The target was a DUF2750 domain-containing protein from Vibrionaceae. Its binding site combined an exposed strand and nearby loops with a helical surface, where acidic side chains bordered hydrophobic patches.

Target sequence: MTKLTSDIQANQDLFVTESQETRFVWGLRNEEGDWLAVESSEFENSEVMPFWSNKEDAQVHCVDEWAEFFVSELPLDIFLEDWMITLAEDGVLVGLNWNEQLEGSELEPQDVAKLYL

The starting design was an 80-residue minibinder that met this site with a short strand, its flanking loops and two helices.

Starting sequence: RRRRARPYNPDGSESNRGLTPAEKLRRMLRFLMAVFLDGYVERFGPADLDDPDPEFSEAEVEFLMAKHAEFMARVRGELQ

Here is the predicted structure of the unmutated complex.
Amino acid sequence: MTKLTSDIQANQDLFVTESQETRFVWGLRNEEGDWLAVESSEFENSEVMPFWSNKEDAQVHCVDEWAEFFVSELPLDIFLEDWMITLAEDGVLVGLNWNEQLEGSELEPQDVAKLYL
Amino acid sequence: RRRRARPYNPDGSESNRGLTPAEKLRRMLRFLMAVFLDGYVERFGPADLDDPDPEFSEAEVEFLMAKHAEFMARVRGELQ
């Protein structure tokens, strides 16, 4: 049962609140150790890597075309310090708490970090 | 509809490229300037966000690294 809704801003706000409480975020990883990214729906020629602030909210997406992926945790400090810099350099966007209809924000890594200021 | 997955590994793309310490630092400072832009502009004037390899003065480095340290301390729960 997911807490995410059609209110994209509320889902984004929840990402910040929950990750600060647990100190983790979750992404989708395959057996080879690679993480799921997809073509951005908002920006041409851009990829976006989605993350969730709750394991159950990520788990609902491990079906169909993404069934080979499993939920993997990432410490919040590593996410913000190491990953955001790396993704920014690679020009990869970040998705936050996409709902069951795969609707949600796609942010530049710098803007994700700003949510924690 | 689930979009086609393109597996990606951030650990393998950047850390293994043989960047010098100076190049890594400039990459980090450019990122930090974007994150702390309001404070940066207030102190140093307009930022050139389009420059892919900017040079930073000692004062700019000190400012950005201090802001970064404070930020990460809050993230880790070391500050209120």

Each candidate was made from, and compared with, the best design so far, called the reference. All structures and effects on binding described here came from computation rather than experiment.

## Candidate 1: N9D/E14P

The pair N9D/E14P left predicted binding about the same. In the binder's loop, Asp9 remained at the fringe of the interface, while Pro14 rested against target Asp82 where Glu14 had grazed Asp90. Binder Arg3 lost hydrogen bonds elsewhere, so gains and losses may have cancelled.

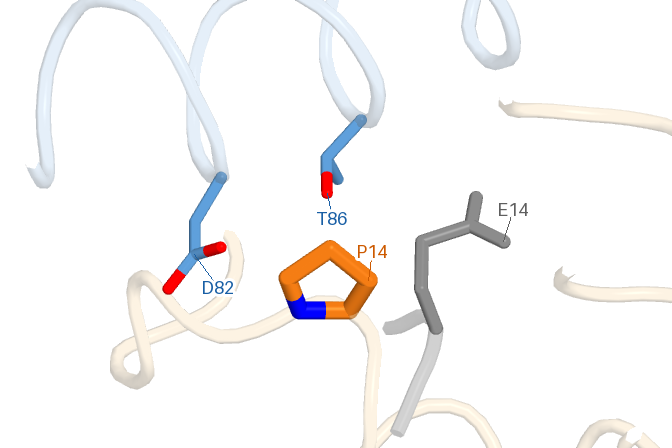
E14P is shown near target Asp82 and Thr86, with the old binder overlaid on the new pose, the old side chain gray, the new one orange and target residues blue. Here and below, any dashes link polar atoms that lie close in one sampled model; the description keeps to bonds found in a majority of the models.

## Candidate 2: E14L

E14L gave a comparable predicted binder. Leucine exchanged a glancing contact with target Asp90 for packing against Ile85 and Thr86. A nonpolar side chain suited those neighbors, but this loop position apparently contributed little.

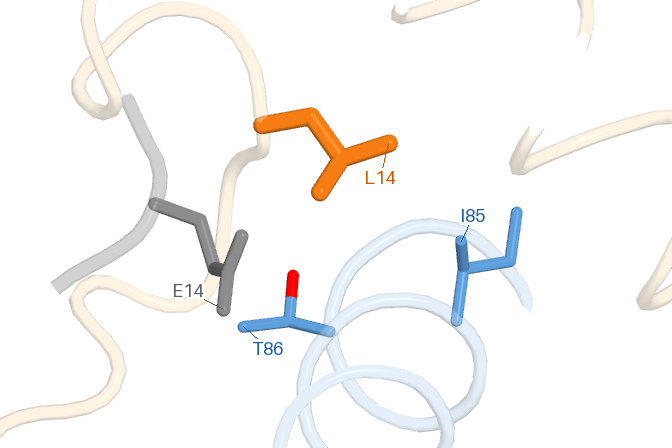
E14L is shown beside target Ile85 and Thr86, with the old binder overlaid on the new pose.

## Candidate 3: Y8W

With Y8W, the design was neither a better nor a poorer predicted binder. Like tyrosine, tryptophan on the binder's strand paired with the backbone of target Trp35, hydrogen-bonded to Asp90 and lay against Met49, Leu87 and Val92. The larger ring also reached target Trp83 and Thr86, suggesting room for either aromatic residue.

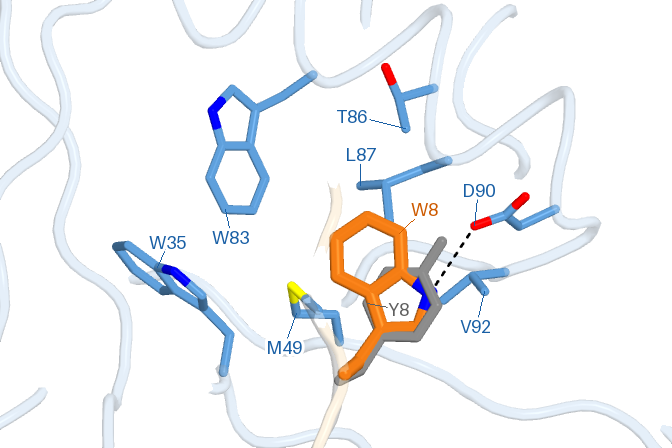
Y8W is shown among target Trp35, Met49, Trp83, Thr86, Leu87, Asp90 and Val92.

## Candidate 4: E14S/H68R

Combining E14S/H68R produced an essentially equivalent predicted binder. Binder Ser14 found no lasting contact, and on the second helix Arg68 replaced histidine's hydrogen bond and packing with a salt bridge to the same partner, target Glu81. This may have been an even trade, and the starting design remained the reference.

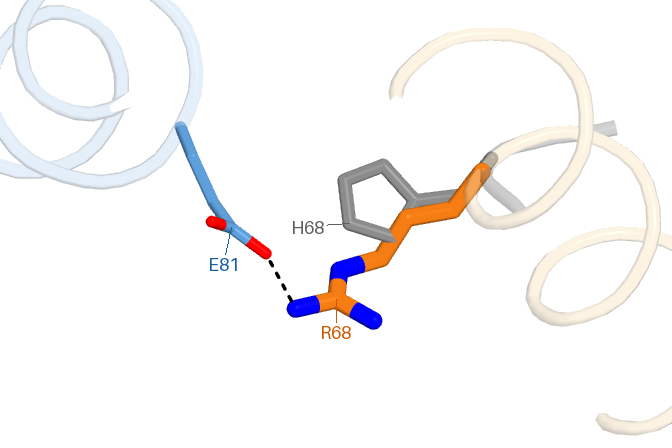
H68R is shown opposite target Glu81.

## Candidate 5: M28R

M28R made a better predicted binder. Methionine, on the binder's first helix, had simply rested against target Ile85. Arginine kept that contact and added salt bridges to target Glu81 and Asp82, plus a hydrogen bond to the Glu81 backbone. Its aliphatic stem and charged tip probably suited this boundary between hydrophobic and acidic surface. M28R was carried forward.

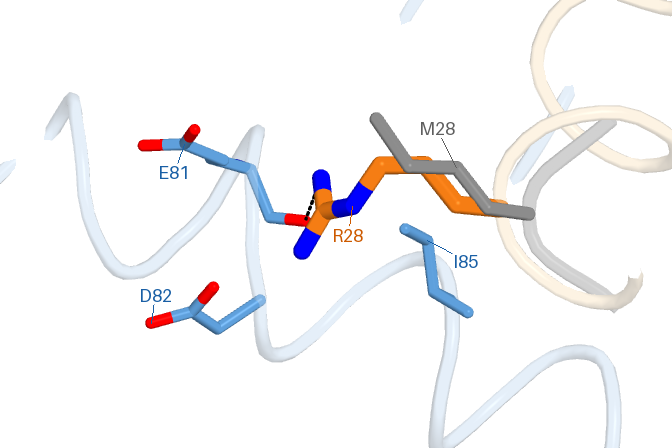
M28R is shown with target Glu81, Asp82 and Ile85.

## Candidate 6: R6N/F31Y

R6N/F31Y was a poorer predicted binder than the new reference. Binder Asn6 preserved backbone pairing with target Ala37 and hydrogen-bonded to Glu47, but arginine's salt bridges to Glu39 and Glu47 disappeared. On the binder's first helix, Tyr31 kept most of phenylalanine's contacts, losing target Ala113. Either the missing charge or a hydroxyl in a largely nonpolar patch could have been responsible.

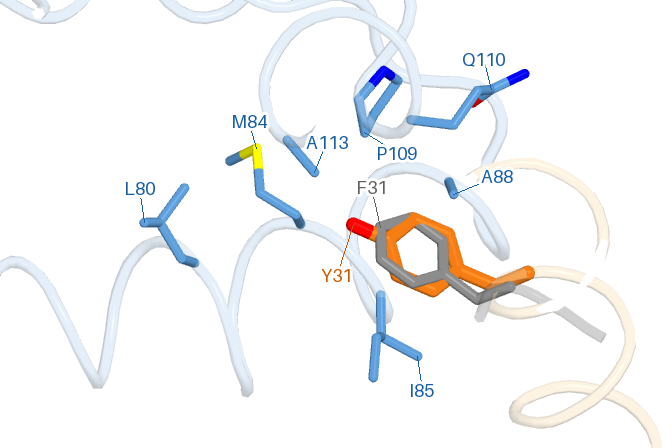
F31Y is shown among target Met84, Ile85, Ala88, Pro109, Gln110 and Ala113.

## Candidate 7: R27F

The substitution R27F yielded a poorer predicted binder. On the first helix, phenylalanine retained arginine's contact with target Glu89 and added Ala88. Removing a positive charge beside an acid may have outweighed the extra packing, although binder Pro10 and Asp11 also lost contacts.

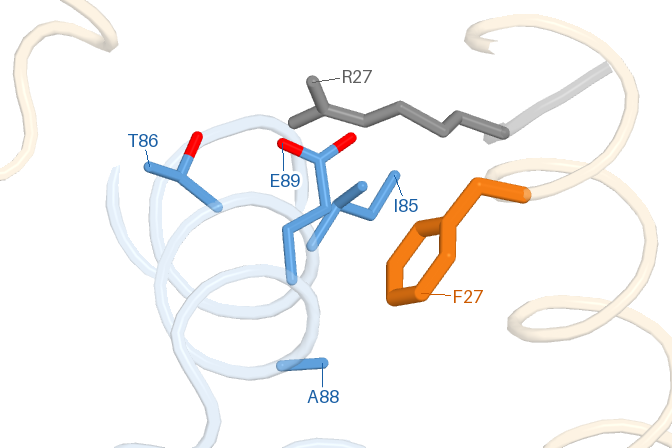
R27F is shown near target Ile85, Thr86, Ala88 and Glu89.

## Candidate 8: R2K

Predicted binding hardly moved with R2K. In the binder's N-terminal loop, lysine kept arginine's contacts with target Val63, Glu65, Trp66 and Leu102, and gained His61 while losing the salt bridge to Asp64. Either long, positive side chain seemed adequate here.

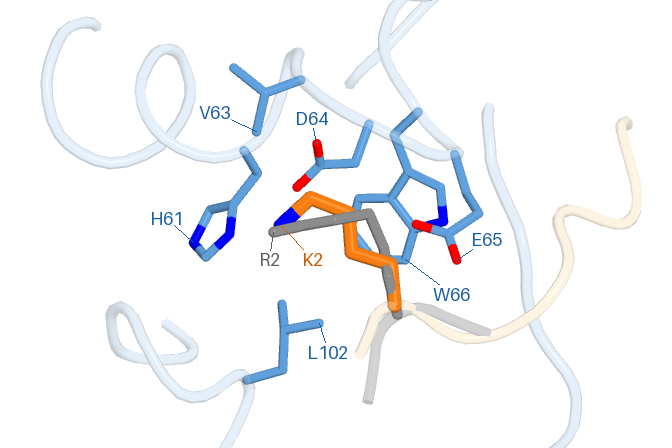
R2K is shown with target His61, Val63, Asp64, Glu65, Trp66 and Leu102.

## Candidate 9: N16H

N16H resulted in a poorer predicted binder. Asparagine had only brushed target Thr86, whereas histidine settled against it and hydrogen-bonded to Glu89. However, binder Asn9, Pro10 and Asp11 lost interactions with target Asp34, Leu87 and Trp83, respectively. Accommodating the ring may have displaced the rest of this loop.

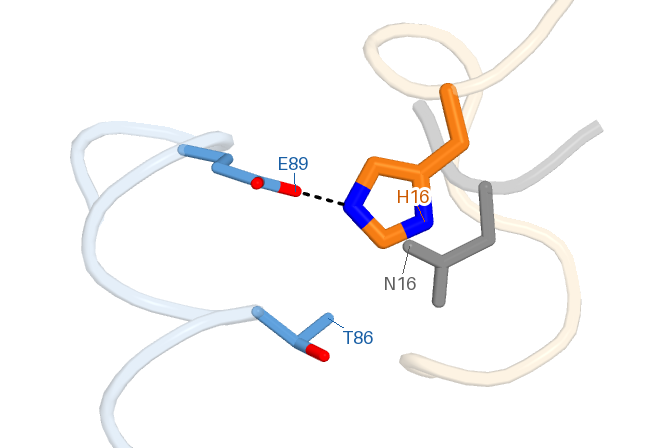
N16H is shown beside target Thr86 and Glu89.

## Candidate 10: R6A

Shortening a strand residue through R6A gave a poorer predicted binder. The backbone hydrogen bond to target Ala37 survived, but the packing and salt bridges with Glu39 and Glu47 did not. Unlike candidate 6, this substitution isolated the position, suggesting that arginine's reach and charge mattered beyond strand pairing.

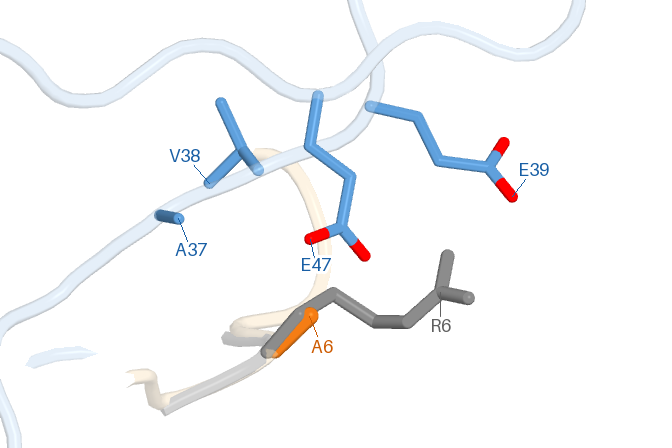
R6A is shown with target Ala37, Val38, Glu39 and Glu47.

## Candidate 11: R30G

The design carrying R30G was a poorer predicted binder. Arginine on the first helix had formed a salt bridge with target Glu89, and glycine offered no stable contact in return. Glycine also tends to destabilize helices, and binder Asn9 and Pro10 lost packing, so the salt bridge may not have been the main cause.

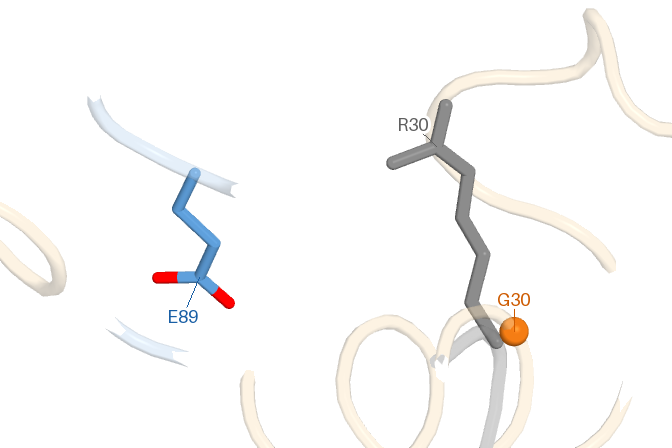
R30G is shown opposite target Glu89.

## Candidate 12: M72N

M72N produced a far poorer predicted binder. Methionine on the second helix had lain across target Asp77 and Glu81, but the shorter, polar asparagine reached only Glu81. Binder Arg28 also lost its salt bridges, and binder His68 its hydrogen bond to target Glu81. Methionine therefore probably helped seat both helices against this acidic stretch.

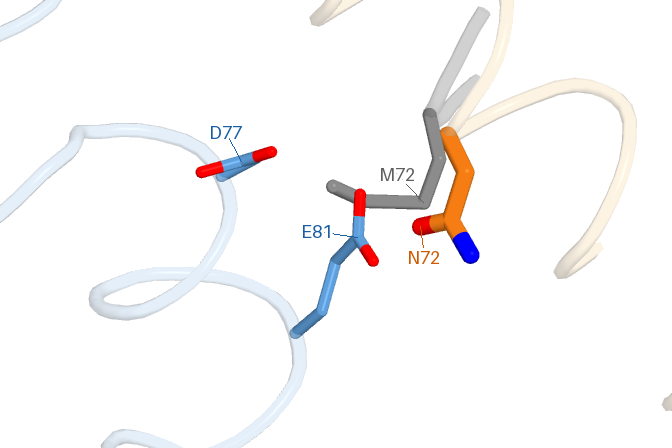
M72N is shown against target Asp77 and Glu81.

## Candidate 13: N9D/P54Y

Together, N9D/P54Y made a better predicted binder. The contacts did not explain why. Binder Asp9 put a like charge near target Asp34, which asparagine had rested against, and binder loop position 54 had no persistent target contact before or after. Binder Arg30 even lost its salt bridge to target Glu89. Neither substitution could be credited alone, and both joined M28R in the reference.

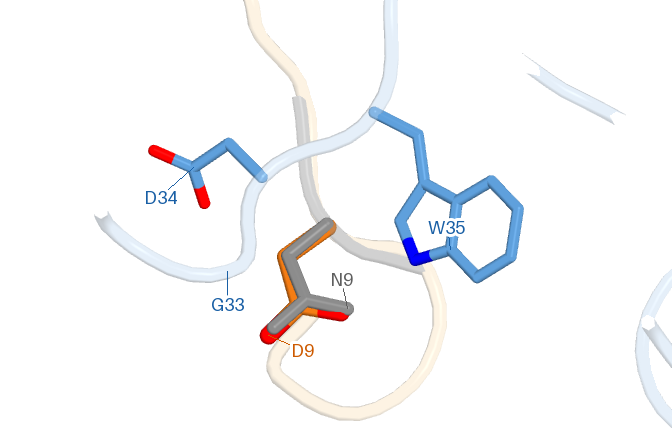
N9D is shown near target Gly33, Asp34 and Trp35.

## Candidate 14: R6L

Against that reference, R6L was a far poorer predicted binder. Leucine gave up the salt bridges to target Glu39 and Glu47 and lay against Ala37 and Met49, while its backbone partner switched from Ala37 to Trp35. Binder Arg2 lost contacts too. The strand appeared to have slipped out of register, which could explain a larger penalty than alanine's.

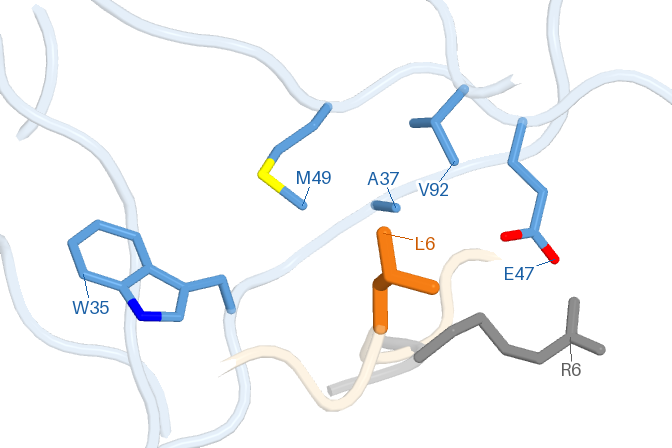
R6L is shown with target Trp35, Ala37, Glu47 and Met49, with the old binder overlaid on the new pose.

## Candidate 15: R4Y/F31L

R4Y/F31L led to a much poorer predicted binder. Binder Leu31 retained target Ile85 and Gln110 but lost phenylalanine's contacts with Met84, Ala88, Pro109 and Ala113. Binder loop position 4, previously peripheral, now paired with the backbone of target Ala37, and binder Arg2 lost contacts. An underfilled hydrophobic patch, a rearranged N-terminus or both may have been to blame.

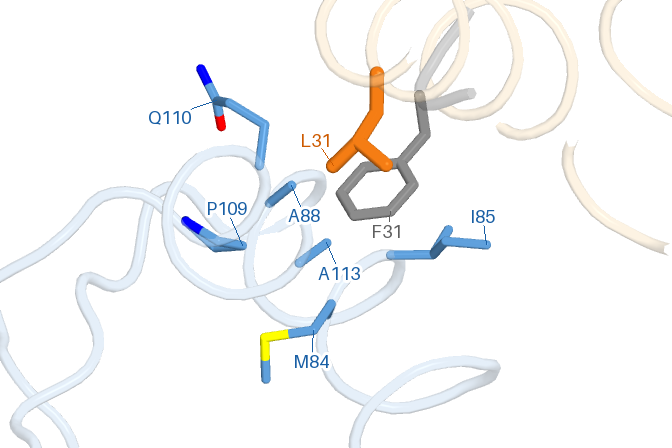
F31L is shown among target Met84, Ile85, Ala88, Pro109, Gln110 and Ala113.

## Candidate 16: R2V/A34V

With R2V/A34V, the design became a far poorer predicted binder. Binder Val2 merely grazed target Glu65, whereas arginine had bonded to His61 and Asp64 and stretched across Val63, Glu65, Trp66 and Leu102. On the binder's first helix, Val34 kept its contact with target Gln110 and gained a backbone hydrogen bond to Lys114. The contacts pointed toward position 2, but neither substitution was tested alone.

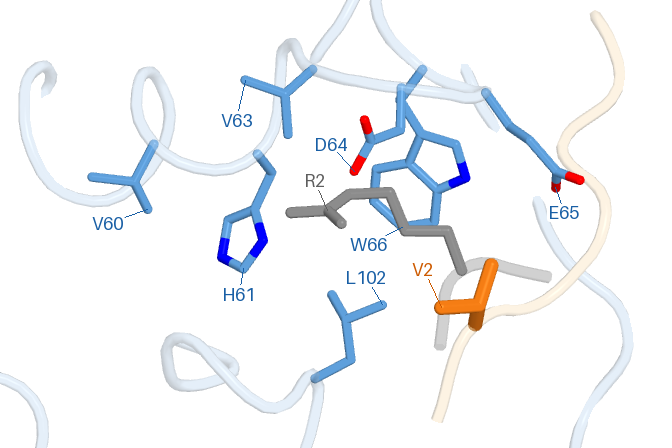
R2V is shown near target His61, Val63, Asp64, Glu65, Trp66 and Leu102.

## The final design and what the target favored

The best design was candidate 13, carrying N9D/M28R/P54Y. It was a far better predicted binder than the starting design, and its interface was modelled with confidence.

Final sequence: RRRRARPYDPDGSESNRGLTPAEKLRRRLRFLMAVFLDGYVERFGPADLDDPDYEFSEAEVEFLMAKHAEFMARVRGELQ

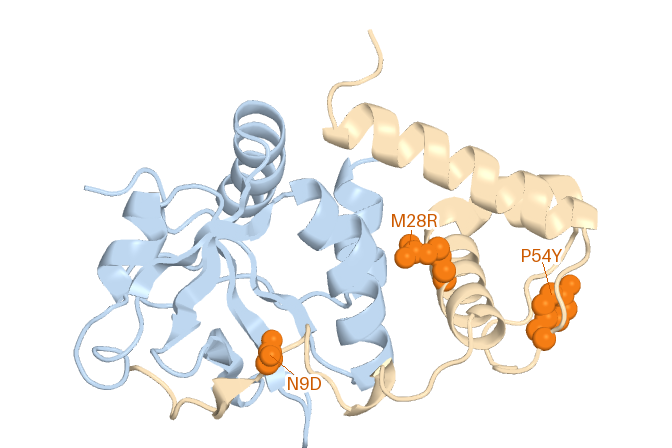
The final complex is shown with the target pale blue, the binder pale orange and the side chains that differ from the start as orange spheres.

Along the target's strand and loops, the predictions favored backbone pairing supported by long, positive side chains: arginine at binder position 6, facing target Glu39 and Glu47, and arginine or lysine at position 2. Binder position 8 accepted tyrosine or tryptophan, while position 14 tolerated varied chemistry.

On the helical surface, they favored arginine at binder position 28, where target Ile85 bordered Glu81 and Asp82, and methionine at position 72. They also supported keeping binder Asn16, Arg27 and Arg30. Phenylalanine at binder position 31 covered the hydrophobic patch most fully, although its replacements were tested only in pairs.

The predictions argued against stripping positive charge from positions facing the target's acids, shortening side chains that spanned several target residues, or adding local contacts at the expense of the binder's strand register and loop contacts.